Student: The target is the bacterial regulatory protein AsnC: MKNALDSQDKRLVAELTRDGQLSPGKVGEATGVTAPTVRSRLKNLMQAGALKVAGLVNPTRVKGLTVALVGISLMSHEQLGEKLDQIGALPRVNWAAAVTGRYDIIVEIVCQEGMDDLYRFLDRDLSQVGGINASESFVVMKSRRKWLLLPDAVIETFTK

The starting design is a 64-residue minibinder: SPNLKIITLYEAVKKFFDLPKQGFLVALSFRYDEDGNEIATIRYRNPKTNEPEIAISYKLKPRQ

This is the structural model for those sequences.
């Protein structure tokens, strides 16, 4: 099934990934199409979930943000989709993915209260999900080109 | 070993966060042993030296 971008959509995406603040008019000038066409294609891409235009945060440049990665193995692979959905819905999870390798799921967690947010994830949140065979956590100490979309739960406390 | 030091989950996470402040690369993992006890392992290495990775395991106090 084709969810592939056509060539015009690819040009639009290329412009916006370089600068998400470009107006439809500016994008149209760069890609050779009208502003109304840009608006229509952009709307379709966002509705399909293929493109998101958002401000991103560099966590190494903002005090009070710590990023942890957690690898999770499940007791049963029969529940992979269900567990992925449950884990992905947890409030401080930025993303969760089913992966190949020795873990079933990798999770990125945004911590604002340092160790306490990871502690609550491991203690309360994973216990409520259940079916966890093993886990391994890593704190991101340094990074290059790491841009962060903030989860809603983080935004709520970030602005206070 | 059957004589692993017992700590709380909170203590394990605290060690995990404290070691990077000392310049270590660190990982924290959990598994169950054959008796059903939860085992936390902290692995850490100083990236500025050639010293081997240190791995220390603890038995976790049963959760509420």
């Amino acid at each position: 099934m084709k969810n592939a971008l056509d060539s015009q959509d690819k040009r639009l995406v290329a412009e916006l990934t370089r600068d998400g603040q470009l107006s439809p008019g500016k994008v149209g000038e760069a890609t050779g199409v009208t502003a109304p066409t840009v608006r229509s294609r952009l709307k379709n891409l966002m509705q399909a979930g293929a493109l998101k235009v958002a401000g991103l945060v560099n966590p190494t440049r903002v005090k009070g943000l710590t990023v942890a990665l957690v690898g999770i193995s499940l007791m049963s692979h029969e529940q992979l989709g269900e567990k992925l959905d449950q884990i992905g819905a947890l409030p401080r999870v930025n993303w969760a993915a089913a992966v190949t390798g020795r873990y079933d799921i990798i999770v990125e967690i945004v911590c604002q209260e340092g160790m306490d947010d990871l502690y609550r994830f491991l203690d309360r949140d994973l216990s409520q999900v259940g079916g966890i065979n093993a886990s391994e956590s890593f704190v991101v100490m340094k990074s290059r080109r790491k841009w962060l979309l903030l989860p809603d739960a983080v935004i709520e406390t970030f602005t206070k | 070993s059957p004589n692993l030091k017992i700590i709380t989950l909170y203590e394990a996470v605290k060690k995990f966060f404290d070691l990077p402040k000392q310049g270590f690369l660190v990982a924290l993992s959990f598994r169950y042993d054959e008796d059903g006890n939860e085992i936390a392992t902290i692995r850490y290495r100083n990236p500025k030296t050639n010293e081997p990775e240190i791995a220390i395991s603890y038995k976790l106090k049963p959760r509420q």

Where do the two meet?

Tutor: None of these binders has been made or assayed, so every structure and binding effect is a prediction. The binder's first helix uses L9, Y10, V13, K14, F16 and F17 to cover a largely nonpolar patch around target M115, L118, Y119 and V139. Its first strand runs alongside a target strand, with backbone hydrogen bonds from binder L28 and F30 to target S137 and S135. Near the binder's tail, R63 forms a salt bridge with target D123. Each mutant is compared with the template, meaning the best design so far.

Student: What happens with V13F in the helix and L28Y in the strand?

Tutor: That mutant underperforms in silico, so the template stays. Binder V13 rests against target M115 and Y119, while L28 pairs with target S137. The mutant has no reliable pose. Larger aromatic rings may crowd the interface, but neither edit can be blamed individually.

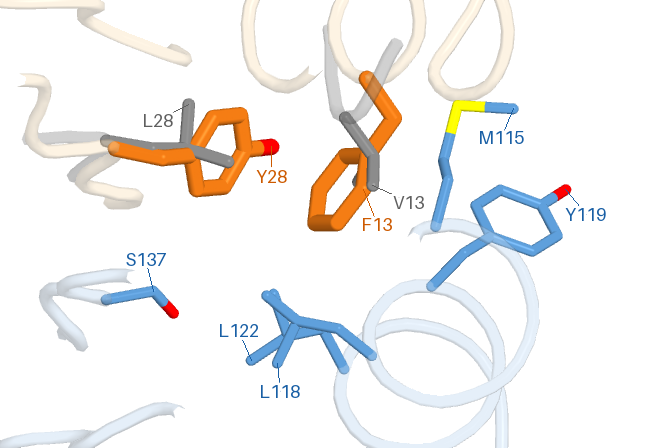
V13F and L28Y near target M115, Y119, L122 and S137, with old side chains gray, new ones orange and target residues blue. The close-ups each come from a single predicted structure, whose polar contacts are dashed; the description keeps to bonds found in a majority of the models.

Student: What about Y32W, farther along the strand?

Tutor: Predicted affinity is about the same, and the template keeps Y32. The tyrosine lies against target M75, whereas tryptophan lies against target N133. One contact may simply compensate for the other.

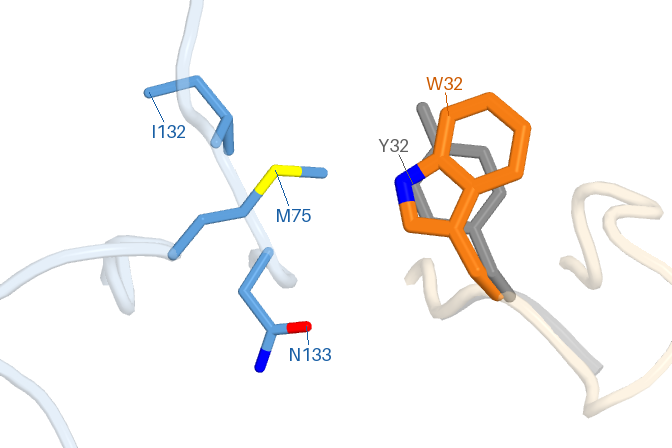
Y32W beside target M75, I132 and N133.

Student: And R31N, next door?

Tutor: It ties with the template in silico and is not kept. Arginine and asparagine both only graze target N133 and A134, which suggests that the long, positively charged side chain contributes little here.

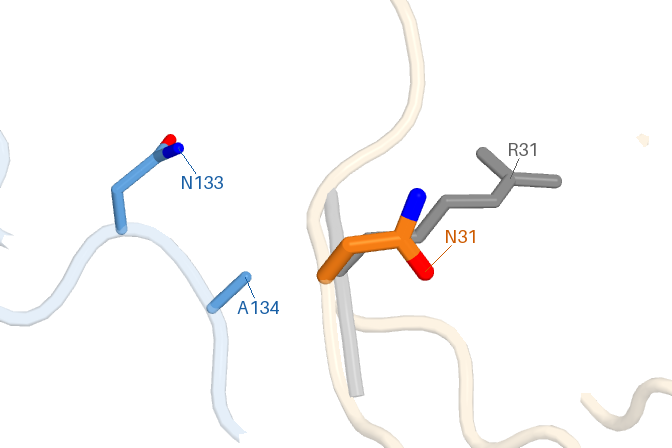
R31N with target N133 and A134.

Student: How does the strand edit L28T fare?

Tutor: Predicted affinity is lower, so leucine stays. Binder L28 makes a backbone hydrogen bond with target S137, and the mutant cannot be placed with confidence. Threonine offers the same backbone groups, so the loss may come from its shorter, more polar side chain.

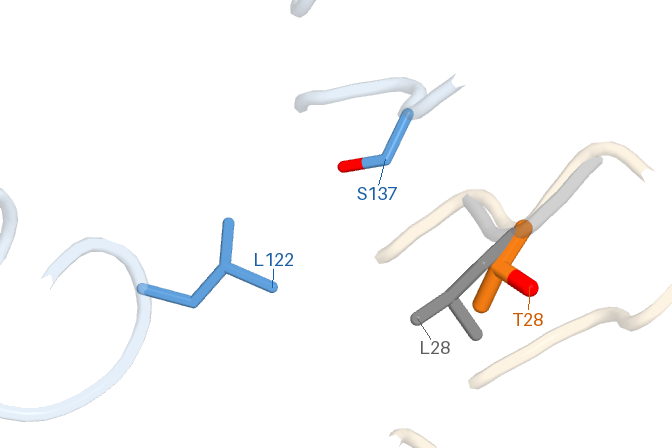
L28T near target L122 and S137.

Student: What does L25V do, earlier in that strand?

Tutor: It leaves predicted affinity essentially unchanged, and the template keeps L25. Either side chain just brushes target M141, so shortening this one probably gives up little buried surface.

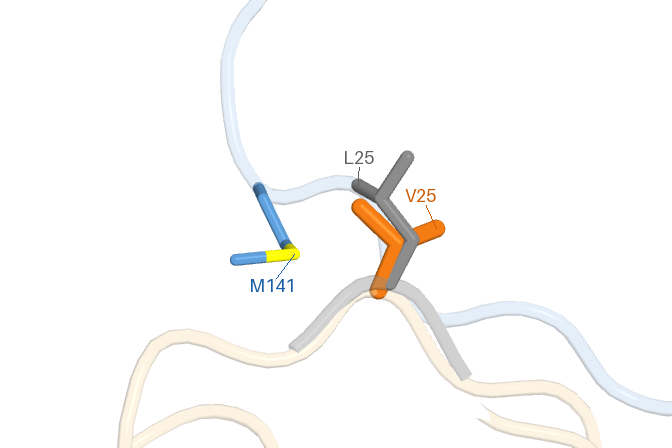
L25V next to target M141.

Student: Suppose the helix takes Y10I and K14M together?

Tutor: The mutant underperforms by a wide margin in silico and is dropped. In the template, Y10 lies against target M115 and Y119, and K14 also touches M115. The mutant gives no dependable pose to compare. Losing the broad aromatic face of tyrosine is a plausible cause, although K14M could contribute.

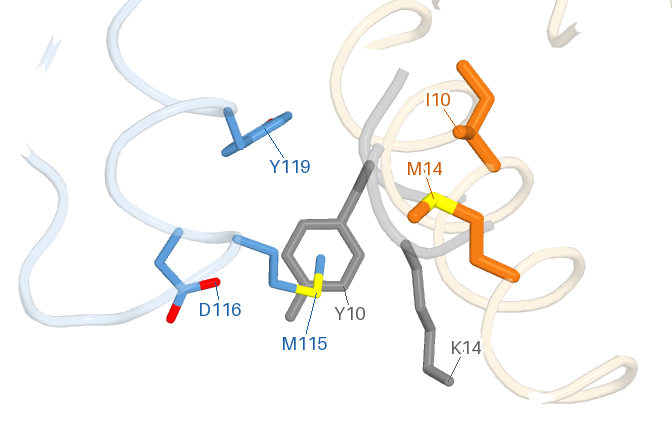
Y10I and K14M laid onto the template's pose, near target M115, D116 and Y119.

Student: How about A27S with R31Y, both in the strand?

Tutor: This pair outperforms the template in silico, and both edits carry forward. Binder A27 touches target E136 and F138. Serine keeps those contacts and adds a hydrogen bond to E136, whose carboxylate is a natural partner for a hydroxyl. Y31, like the arginine, only skims target N133 and A134. The new bond is the likelier explanation, but neither edit appears alone.

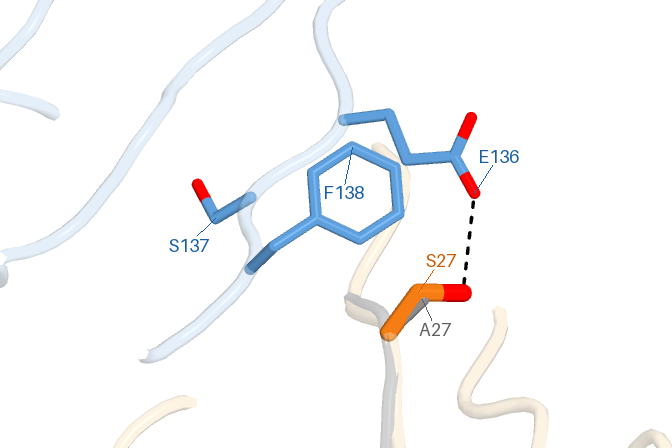
A27S beside target E136, S137 and F138.

Student: What comes of V26A, the neighboring strand position?

Tutor: Predicted affinity is higher, making this the new template. Both valine and alanine hardly reach target S137 and F138, and elsewhere binder Y32 loses its contact with target M75. The contacts do not explain the gain.

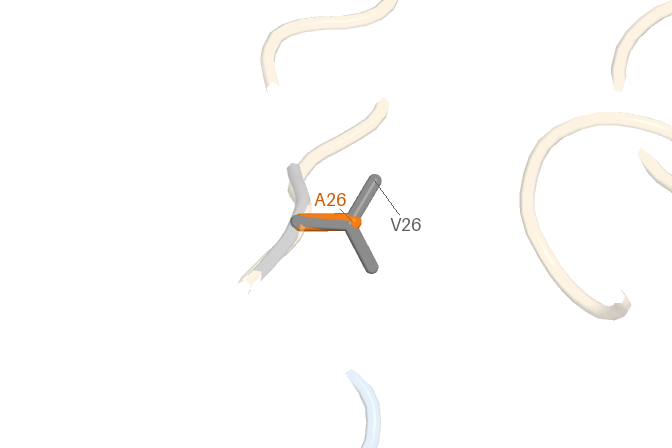
V26A, with no target residue close enough to be drawn.

Student: And P20V, at the end of the helix?

Tutor: It outperforms in silico and joins the template. Proline leans on target M141, while valine settles against target V139, part of the patch that binder F16 and F17 cover. Valine may extend that nonpolar cluster, and it also supplies the backbone NH that proline lacks, which could help the helix.

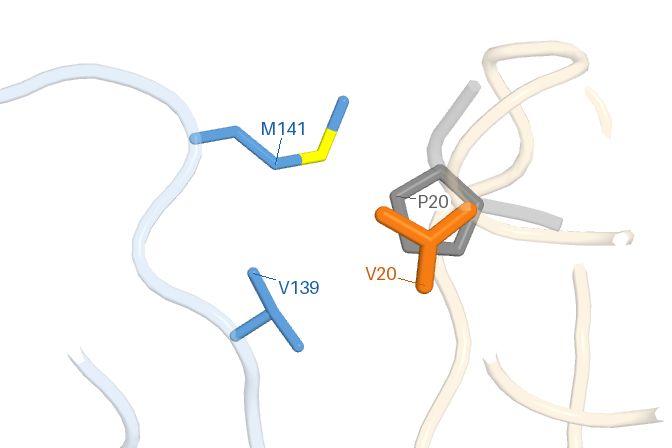
P20V with target V139 and M141.

Student: What if the helix carries Y10V, K14R and F16Y?

Tutor: Predicted affinity is lower, and none is kept. V10 still touches target Y119 but loses M115, which R14 contacts just as lysine does. Y16 stays against target L118 and V139, gives up packing with S137 and F138, and hydrogen-bonds to the backbone of S137 and V139. Those bonds may not repay the lost packing and the cost of burying a hydroxyl, though the edits cannot be separated.

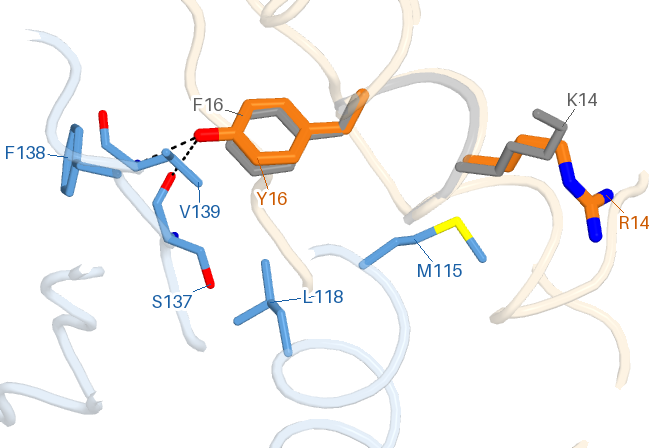
F16Y and K14R among target M115, L118, S137, F138 and V139.

Student: How do F17Y in the helix, Y32V in the strand and R63L in the tail do together?

Tutor: They underperform in silico, leaving the template as it is. Y17 keeps the phenylalanine's contacts with target G114, M115, L118 and V139. In this template Y32 meets target M75 and N133, but valine scarcely reaches N133. Leucine loses R63's hydrogen bond to the backbone of target L122 and only grazes D123, while binder F16 slips off target S137. The losses at 32 and 63 seem the likelier causes.

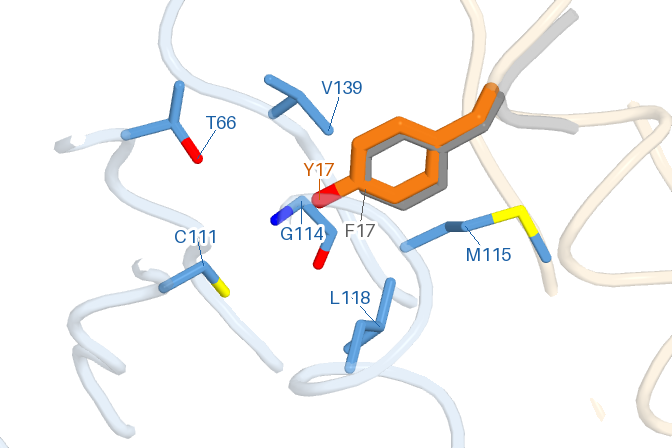
F17Y near target G114, M115, L118 and V139.

Student: What about Y10A and V20F, toward opposite ends of the helix?

Tutor: Predicted affinity is far lower, so both are set aside. Alanine retains the contact with target Y119 but loses M115. F20 keeps target V139 and adds M141, and binder S29 gains contact with target E136. Every mutant lacking Y10 so far underperforms in silico, which points to that ring, although other edits always accompany its removal.

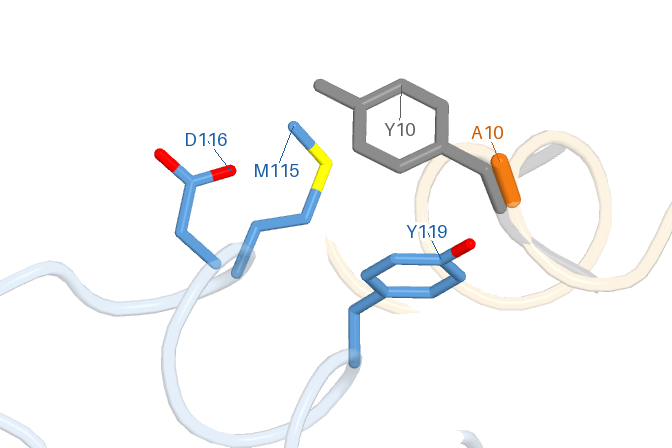
Y10A beside target M115, D116 and Y119.

Student: And V13S in the helix with S27R in the strand?

Tutor: The mutant underperforms in silico and is not carried forward. S13 keeps valine's contact with target Y119 but loses M115. R27 still touches target E136 and F138, replacing the hydrogen bond to E136 with a salt bridge. Binder S29 gains a hydrogen bond to that glutamate, while F16 loses target S137 and F138. The added polar contacts apparently fail to offset the lost packing.

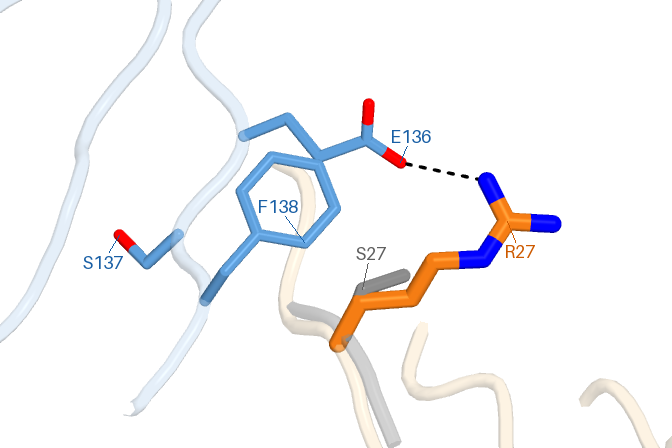
S27R with target E136, S137 and F138.

Student: What does L28K do in the strand?

Tutor: It gives a much lower predicted affinity, and L28 stays. The backbone bond to target S137 survives. Binder L9 gains contact with target L122, while R63 loses its hydrogen bond to that residue's backbone. Together with the threonine and tyrosine mutants, this suggests that the position suits a nonpolar side chain of leucine's size, and that a charge is especially costly.

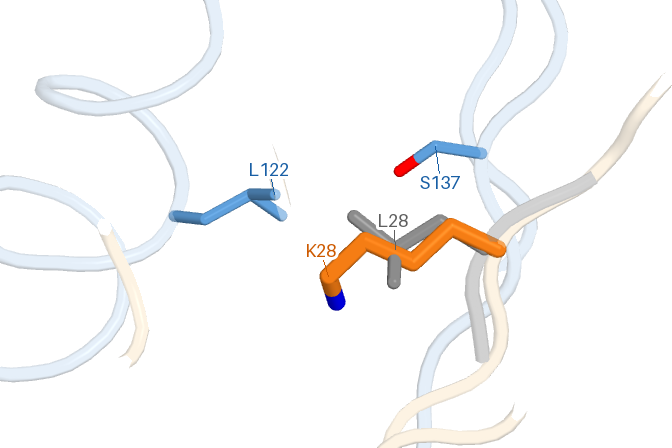
L28K near target L122 and S137.

Student: How does F16L compare, in the helix?

Tutor: It underperforms in silico, so the template retains F16. The ring spans target L118, S137, F138 and V139, whereas leucine reaches only V139. New contacts from binder V20 to target M141 and from binder S29 to target E136 do not make up for it. Being nonpolar seems insufficient here without the ring's reach.

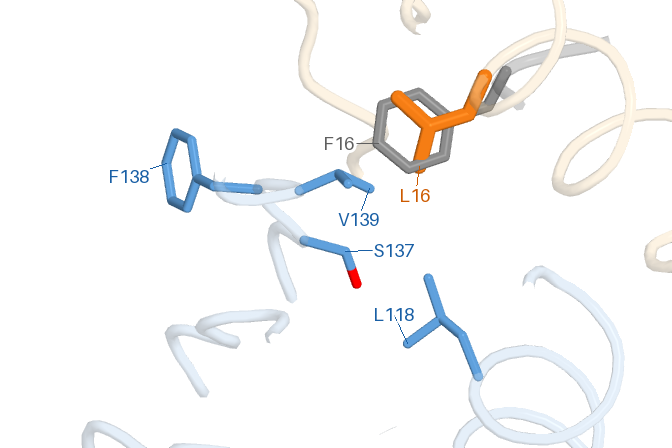
F16L among target L118, S137, F138 and V139.

Student: What about K59R, on the binder's third strand?

Tutor: There is no appreciable change in silico, and K59 stays. Neither residue makes lasting contact with the target, and the edit preserves the positive charge.

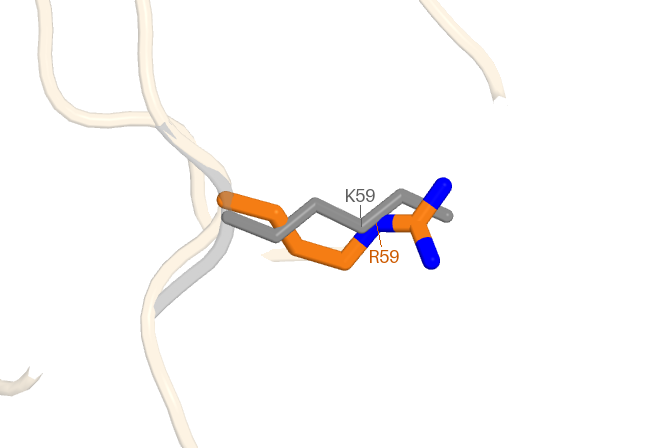
K59R, with no target residue near enough to show.

Student: And K5E in the opening loop, with F17Y in the helix and F30I in the strand?

Tutor: Predicted affinity is higher, and all three enter the template. Position 5 has no stable target contact before or after. Y17 covers target G114, M115, L118 and V139 as phenylalanine does, and I30 preserves the backbone bond to target S135. Elsewhere, binder L9 gains contact with target L122, and binder Y31 with target A134. The binder may sit a little more snugly, but no single edit earns the credit, and F17Y also occurs in a mutant that underperforms.

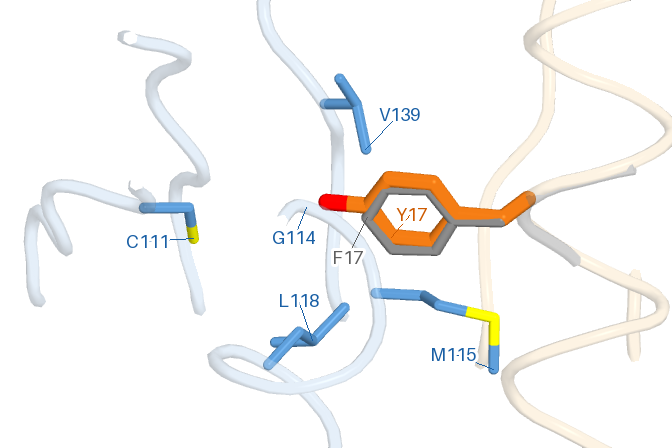
F17Y beside target C111, G114, M115, L118 and V139.

Student: Which design is best overall?

Tutor: That last template, carrying K5E, F17Y, P20V, V26A, A27S, F30I and R31Y. It far outperforms the starting design in silico, and its interface is predicted with confidence. Its sequence is: SPNLEIITLYEAVKKFYDLVKQGFLASLSIYYDEDGNEIATIRYRNPKTNEPEIAISYKLKPRQ

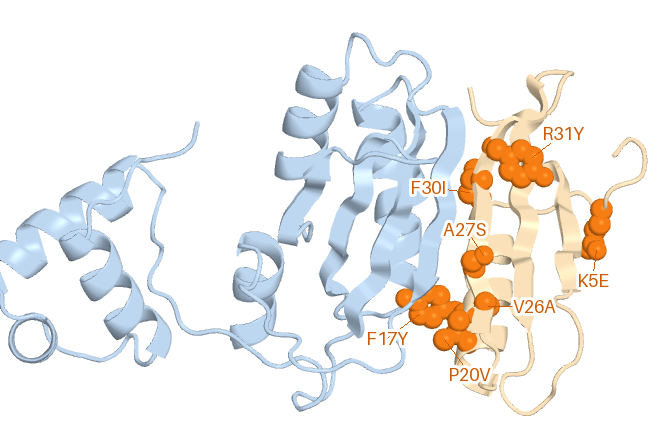
The whole final complex, with the target pale blue, the binder pale orange and side chains that differ from the start as orange spheres.

Student: So what does this target want from a binder?

Tutor: The predictions favor a helix that lays nonpolar and aromatic side chains across target M115, L118, Y119 and V139. On the binder, that means tyrosine at 10, a compact nonpolar residue at 13, phenylalanine at 16, an aromatic ring at 17 and valine at 20, supported by L9 and K14. Of these, only 16 and 20 are backed by single edits.

They also favor a strand that pairs with the backbone of target S135 and S137, with alanine at binder position 26 and leucine at 28. A small hydrogen-bond donor at 27 appears to suit target E136, and binder R63 seems worth keeping for its salt bridge with target D123. Binder positions 25, 31, 32 and 59 tolerate the single edits seen here.

The predictions argue against polar or charged residues at 28 and against replacing the ring at 16 with leucine. With less certainty, they also disfavor removing the ring at 10 or making 13 bulky or polar. Extra hydrogen bonds and salt bridges look like a poor trade when they come with lost packing on the target's nonpolar patch.